# Fitting a minibinder to a hydrophobic patch with a polar rim

A surface that mixes oily and charged groups poses a chemical problem: a binder has to cover the hydrocarbon without stranding polar atoms away from water. Our target, the phosphatase-like domain-containing beta-lactamase hydrolase-like protein from Cyanophyceae (possibly one domain of it), offers such a site. Its helices and loops display leucine, methionine and phenylalanine alongside acidic side chains and backbone amides.

Target sequence: MKTIRKINDDLAIAGQLTSDQLPQITQQGFKSVVNLRSPDEEGFLSNEQQEIEALGLYYINVPIKVEGINDEVAAQVLQKIDELSKPALVHCNNSMRSAAIALMHIATHQGVSLGQAFTQAEQLGLFGTNTPKKL

Starting minibinder, 92 residues: NNFSPPPISKEDLIDTLARTAAWAKQGDPLDRAFIIEPLVRFVLKQVRERNGFAFSKEDMQRLIDLLMKDDLEEVAKIVEKRYAEHEKERGQ

Backbone model:
């Protein structure tokens, strides 16, 4: 359901965080939360920043509009993630935007082949439950 | 950035493009075009950065359109053609 998926020691991803997940975030030692949702997006939670900051965590909203995702926007998000205290939790609505960012982070920060980055993302379940195995 | 990631083989590229399309197809929470397009653009940028050659804007758009239709055979043909063209340009 609202699974937080660990990517590596520095990064995890999720969909929209709920209030009952907030103690888990603290217990897992996260230092920063990145919200990729746009403030004008349906279901954006305007109180989220306040709740996250009340836990002593750093919060940043880096909106990615679905129609506006491109490699320049993605590079800016990756750079902001690099500047944050780690571990960082990156979330959006249904985790797809955060999964795409996580894959790009793996592919550019871990010295692995592109195929290895995609295999790691698949093994972590970043893009849903029914990913075809055969290609 | 004091390292050079390995070049991307045509097989690795075809595989990753196919996996992008398969992943975007599941669950439909974000439109396939909005997930497929940015990931394809990212992957093809990695080819430019790691391999030293690029796909044309026309071929990039064609690949995106084909991935949305699950026409992986035609995707493979475009990738193979571009890789073969690059090999000819190098005199190999």
């Amino acid at each position: 359901m609202k699974t937080i998926r660990k990517i590596n020691d520095d990064l995890a991803i999720a969909g929209q965080l709920t209030s009952d997940q907030l103690p888990q975030i603290t217990q897992q030692g996260f230092k920063s939360v990145v919200n990729l949702r746009s403030p004008d997006e349906e279901g954006f939670l305007s109180n989220e920043q306040q709740e996250i900051e009340a836990l002593g965590l750093y919060y940043i909203n880096v909106p990615i509009k679905v129609e506006g995702i491109n490699d320049e926007v993605a590079a800016q998000v990756l750079q902001k993630i690099d500047e944050l205290s780690k571990p960082a939790l990156v979330h959006c609505n249904n985790s797809m935007r955060s999964a795409a960012i996580a894959l790009m982070h793996i592919a550019t920060h871990q010295g692995v082949s592109l195929g290895q980055a995609f295999t790691q993302a698949e093994q972590l379940g970043l893009f849903g439950t029914n990913t075809p195995k055969k290609l | 950035n004091n390292f050079s990631p390995p070049p991307i083989s045509k097989e690795d590229l075809i595989d990753t493009l196919a996996r992008t399309a398969a992943w975007a197809k599941q669950g439909d929470p974000l439109d396939r075009a909005f997930i497929i397009e940015p990931l394809v653009r990212f992957v093809l940028k990695q080819v430019r950065e790691r391999n030293g050659f690029a796909f044309s804007k026309e071929d990039m758009q064609r690949l995106i359109d084909l991935l949305m239709k699950d026409d992986l055979e035609e995707v493979a043909k475009i990738v193979e053609k571009r890789y073969a063209e690059h090999e000819k340009e190098r005199g190999q």

Each mutant is built on the running best and compared with it. All structures and shifts in binding are computed, with no measurement to confirm them.

## Helix 2 and the target's loops

What happens when the binder takes F3Q, F34Y and M60K together?

Prediction: The modelled interface improves, making this the running best. On helix 2, F34 touches target V66, whereas Y34 also reaches K65 and R97. Neither Q3 in the N-terminal loop nor K60 on helix 3 holds a steady contact. The wider aromatic contact may help, but no single substitution can take the credit.

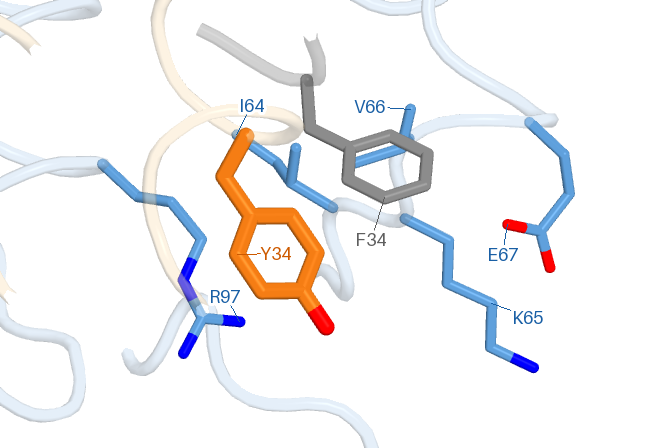
Binder F34Y near target K65, V66 and R97, with the old side chain gray, the new one orange and target residues blue. Throughout, dashed lines are the polar contacts of just the one model drawn; the text follows the consensus of the predictions, so the two can differ.

What does Q26M do on neighboring helix 1?

Prediction: Binding stays about the same, so Q26 remains. Glutamine grazes target F127 and T129, while the oilier methionine rests against F127 and N130 without evident benefit.

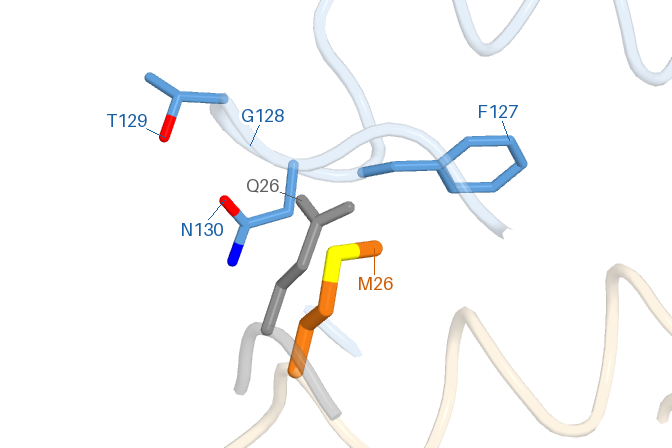
Binder Q26M beside target F127, G128, T129 and N130.

How does A33S fare on helix 2?

Prediction: There is little change, and the running best stands. Alanine lies against target V66 and the more polar serine only brushes it, suggesting a dispensable contact.

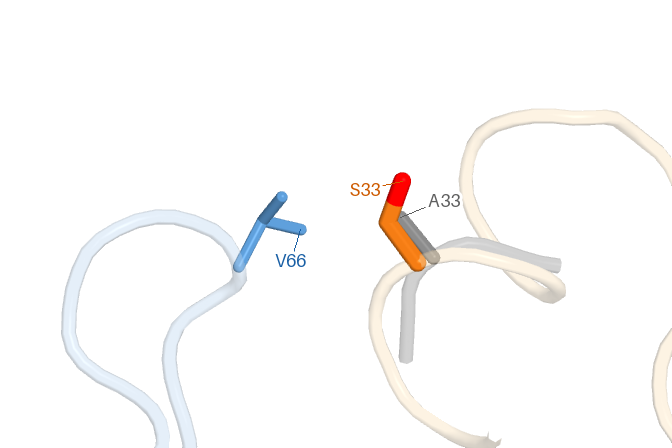
Binder A33S next to target V66.

## Helix 1 and its flanking loops

What follows from W23F on helix 1?

Prediction: The mutant is expected to bind about as well and is set aside. Tryptophan touches target L103, F118, A121, E122 and F127, with a hydrogen bond to E122. Phenylalanine cannot make that bond but still meets F118, E122 and F127. Binder I35 also picks up target F127, perhaps compensating.

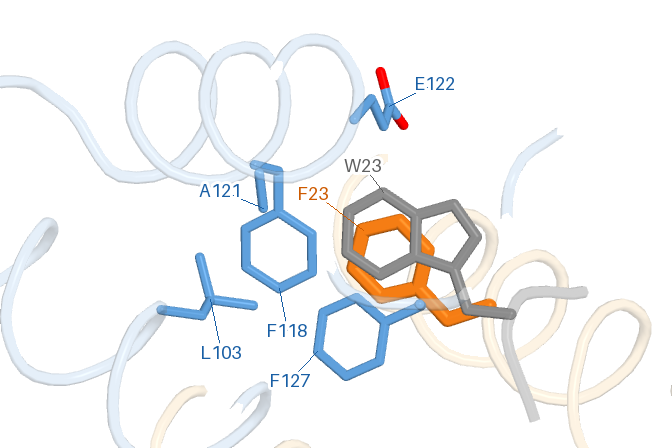
Binder W23F among target L103, F118, A121, E122 and F127.

What about D28P, in the loop after helix 1?

Prediction: The modelled interface holds level, so D28 stays. Aspartate has no lasting partner on the target, and the more rigid proline merely skims target N94.

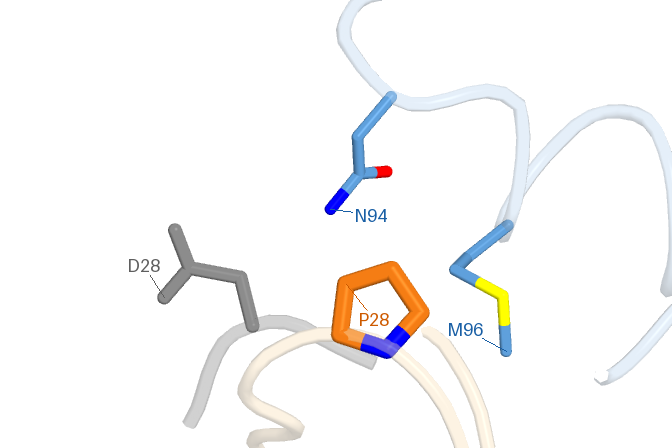
Binder D28P near target N94 and M96.

Does P6K in the N-terminal loop change anything?

Prediction: Very little, and P6 is retained. Proline leans on target S113, while lysine finds no stable contact, so this peripheral touch seems to contribute little.

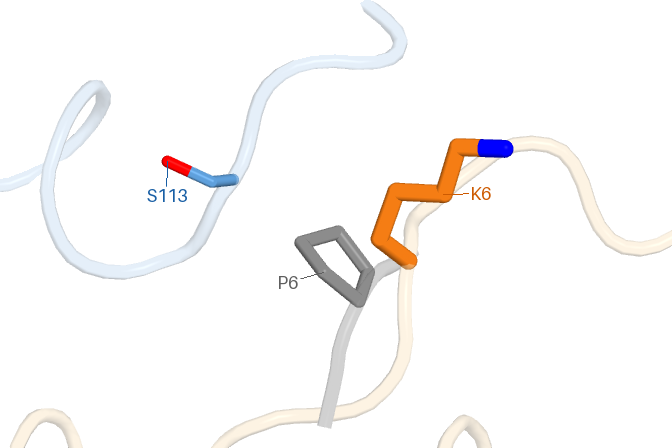
Binder P6K beside target S113.

## Along helix 2

How do A33V, E37A and P38A behave together?

Prediction: They roughly tie with the running best and are left behind. Position 33 loses target V66, position 37 has no steady contact either way, and A38 meets target I69 as proline does. Binder K45 gains a salt bridge to target D71, so small gains and losses may cancel.

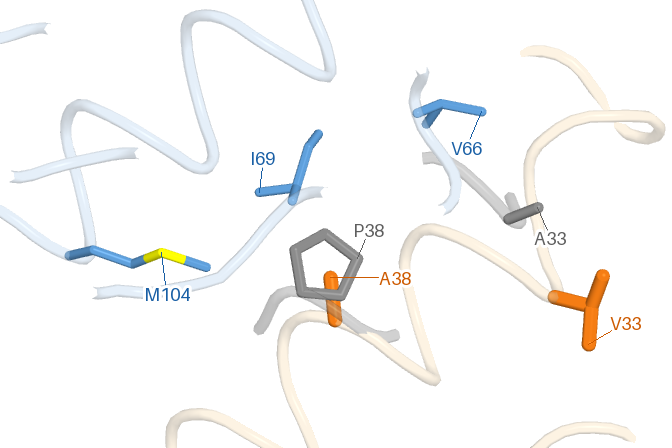
Binder P38A and A33V with target V66, I69 and M104.

What does the charge reversal K45E do?

Prediction: Binding is essentially unchanged, and K45 stays. In the running best, lysine only grazes target D71. Glutamate makes no steady contact, which may explain why the like charges carry no clear penalty.

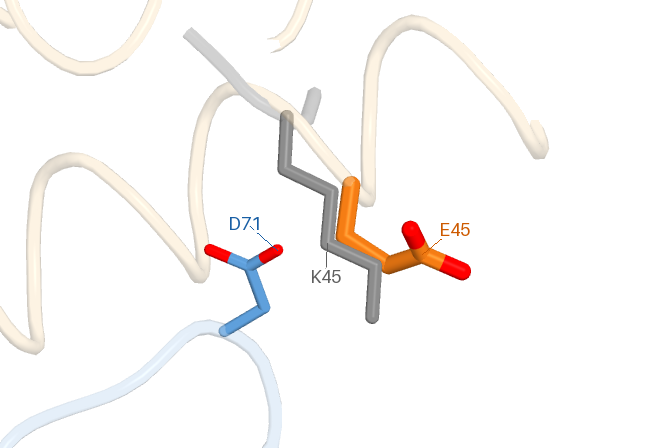
Binder K45E near target D71.

## The edges of the site

What comes of lengthening an acid on helix 1 with D12E?

Prediction: This mutant is predicted to bind better and becomes the running best. D12 has no persistent contact, but E12 hydrogen-bonds to the backbone of target L114 and G115 and nestles against G115. The extra methylene probably brings the carboxylate within reach of backbone NH groups. Binder R19 also gains a hydrogen bond to the backbone of target F118.

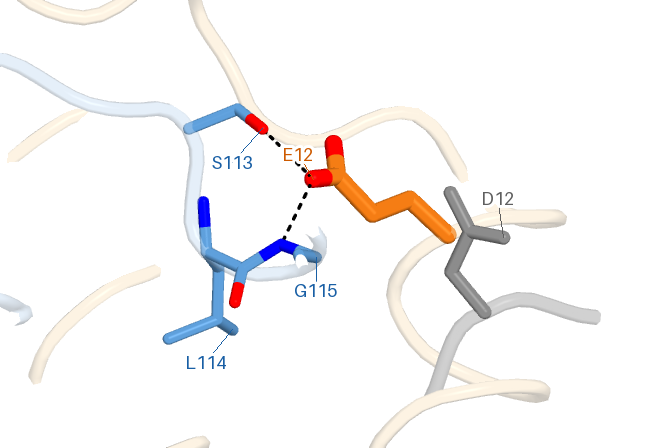
Binder D12E beside target S113, L114 and G115.

How does the combination Q26E, Y34F and Q61E compare?

Prediction: It comes out about even and is not adopted. E26 settles against target N130, either ring at 34 touches target V66, and position 61 on helix 3 has no steady contact before or after.

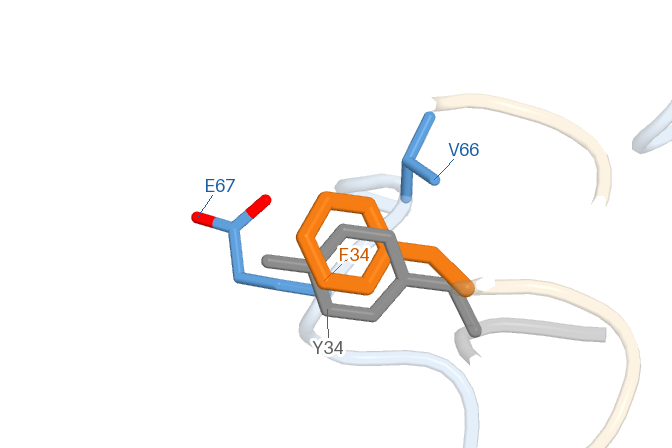
Binder Y34F with target V66 and E67.

What if Q3F restores the loop's starting residue?

Prediction: The modelled interface is much the same, so Q3 carries on. Phenylalanine sits more fully against target G111 than glutamine does, but a glycine offers little surface to bury.

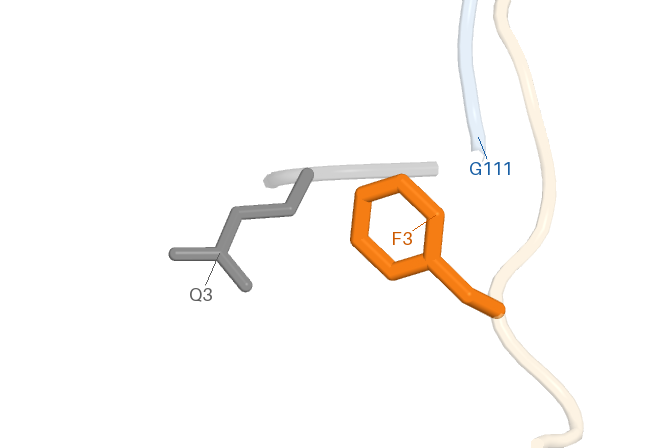
Binder Q3F near target G111, with the old binder laid onto the new pose.

## The target's helical face

What is the effect of F42V on helix 2?

Prediction: The modelled interface deteriorates sharply, and F42 is kept. The ring spans target M104, A107 and T108, whereas valine reaches only M104. Binder R19 also loses its bond to the backbone of target F118. A short, branched side chain probably leaves this largely nonpolar surface underfilled.

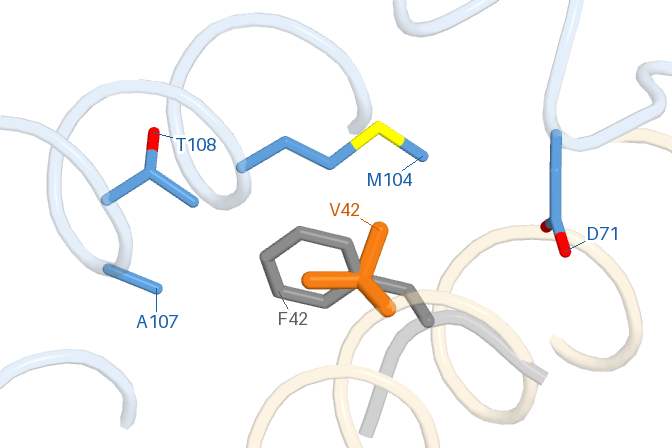
Binder F42V with target D71, M104, A107 and T108.

And what of W23L on helix 1?

Prediction: Binding improves in the model, and L23 joins the running best. Leucine keeps target F118 and F127 while giving up L103 and E122, hydrogen bond included. Meanwhile, binder Y34 gains target I64 and K65, and binder E37 gains target I69. Since phenylalanine at 23 brings no gain in an earlier background, a compact aliphatic group may let the helices settle more comfortably than either ring.

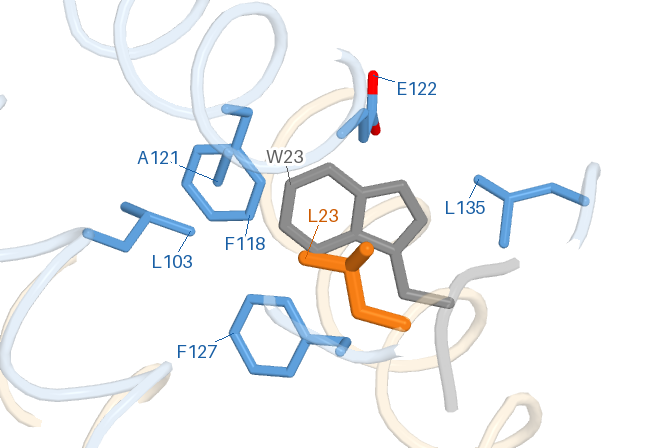
Binder W23L among target L103, F118, E122 and F127.

Where do E12T and T20L on helix 1, plus D31Q on helix 2, lead?

Prediction: The mutant is predicted to bind worse and is dropped. T12 loses the hydrogen bond to the backbone of target G115, and Q31 loses the one to target N94 while still touching M96. L20 gains packing against target F118, but the binder shifts and its L23 leaves that residue. The lost polar anchors are plausible causes, though the substitutions are not separated.

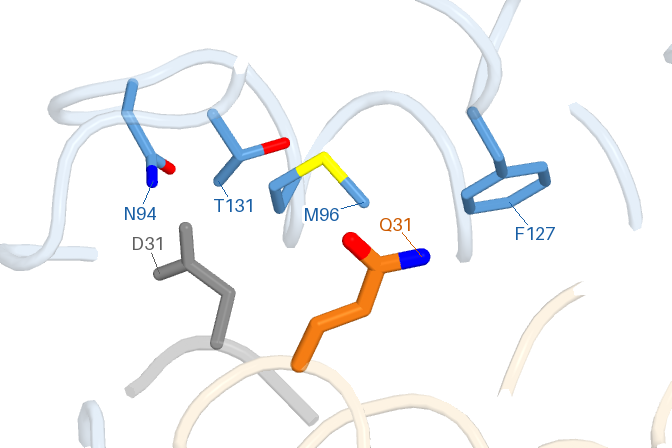
Binder D31Q near target N94, M96, F127 and T131.

## Helix 2 across the site

What does Y34F do on its own?

Prediction: The mutant is predicted to bind far worse, so Y34 stays. The ring keeps target K65, V66 and R97 and trades I64 for I69. Farther off, binder R41 and K60 both lose salt bridges to target D71. The local contacts do not explain so large a drop, as no hydrogen bond from the tyrosine hydroxyl to the target appears.

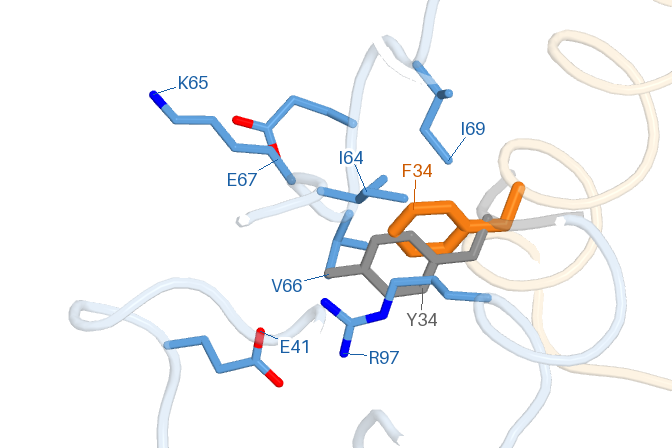
Binder Y34F among target I64, K65, V66, I69 and R97.

What if Y34F arrives with P5K and R41G?

Prediction: The modelled interface improves, and all three enter the running best. K5 touches target G111, where proline has no steady contact. F34 keeps target I64, K65, V66 and R97 and adds I69, while G41 gives up arginine's salt bridge to target D71. The binder shifts, its E12 bonding to target S113 and its I35 reaching target A100. The value of a ring at 34 seems to depend on its surroundings, and credit belongs to the combination.

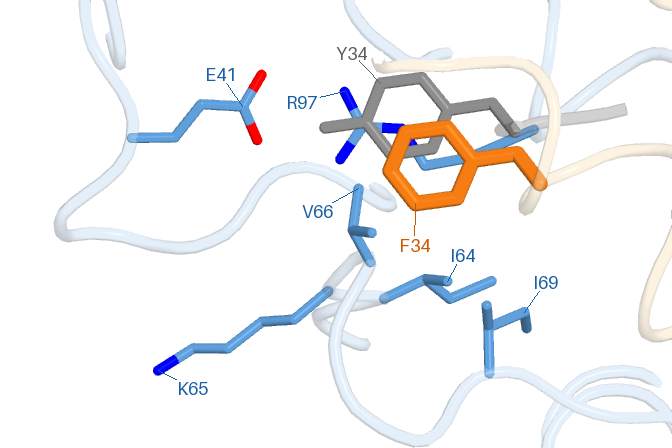
Binder Y34F with target E41, I64, K65, V66, I69 and R97.

How do I35K, F42L and K60E fare together?

Prediction: Modelled binding is far worse, and the running best stands. Beforehand, I35 covers target M96 and A100, F42 covers target M104, A107 and L114, and K60 pairs with target D71. The mutant cannot be placed reliably, so its contacts are unknown. A charge on a nonpolar patch, a smaller side chain at 42 and an acid facing an acid could each contribute.

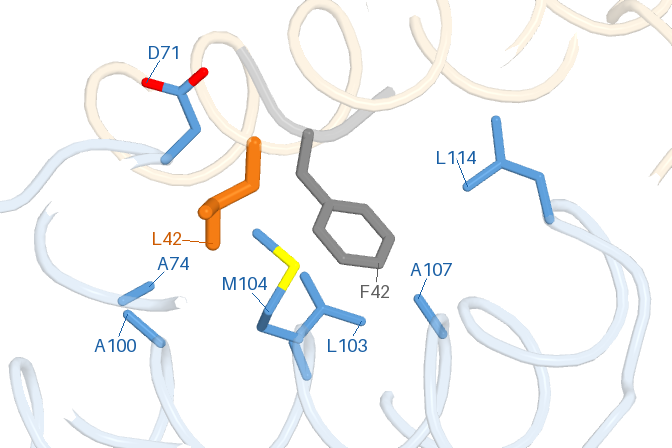
Binder F42L with target D71, M104, A107 and L114.

## What this target wants

The overall best is the mutant that adds P5K, Y34F and R41G. It is predicted to bind far better than the start, with a confidently modelled interface. Its net substitutions are F3Q, P5K, D12E, W23L, R41G and M60K, with position 34 back at phenylalanine.

Final sequence: NNQSKPPISKEELIDTLARTAALAKQGDPLDRAFIIEPLVGFVLKQVRERNGFAFSKEDKQRLIDLLMKDDLEEVAKIVEKRYAEHEKERGQ

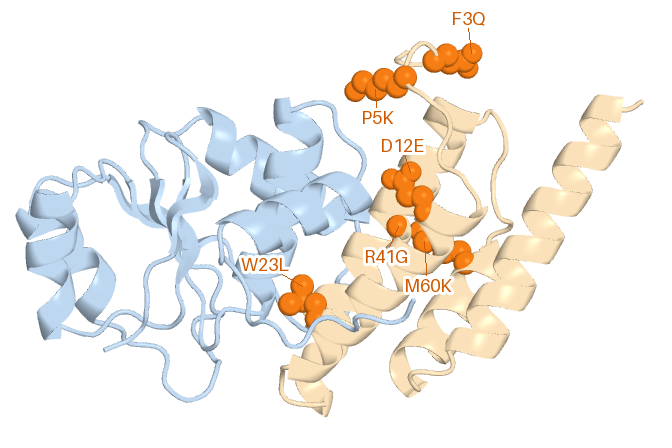
The final complex, with the target pale blue, the binder pale orange and side chains that differ from the start as orange spheres.

The predictions favor a hydrophobic stripe on binder helix 2, where I35, P38, L39, F42 and V43 cover target M96, A100, L103, M104, A107 and L114. The clearest preference is for a large side chain at 42, with phenylalanine well ahead of valine. An aromatic ring at 34 lies across the target loop around V66, and the choice between tyrosine and phenylalanine depends on context. On helix 1, T16 and R19 lie against target F118, and leucine at 23 suits target F118 and F127 better than tryptophan.

Around this core, the models favor polar groups that reach their partners: glutamate at 12 for the target's S113 to G115 stretch, R19 for target T119 and E122, D31 for target N94, and K60 for target D71. Of these, only position 12 is tested alone.

The predictions argue against shrinking position 42 and, less directly, against putting a charge at 35, placing an acid at 60 or removing the acids at 12 and 31. Extra hydrophobic contact at outlying positions such as 3 and 26 brings little predicted benefit.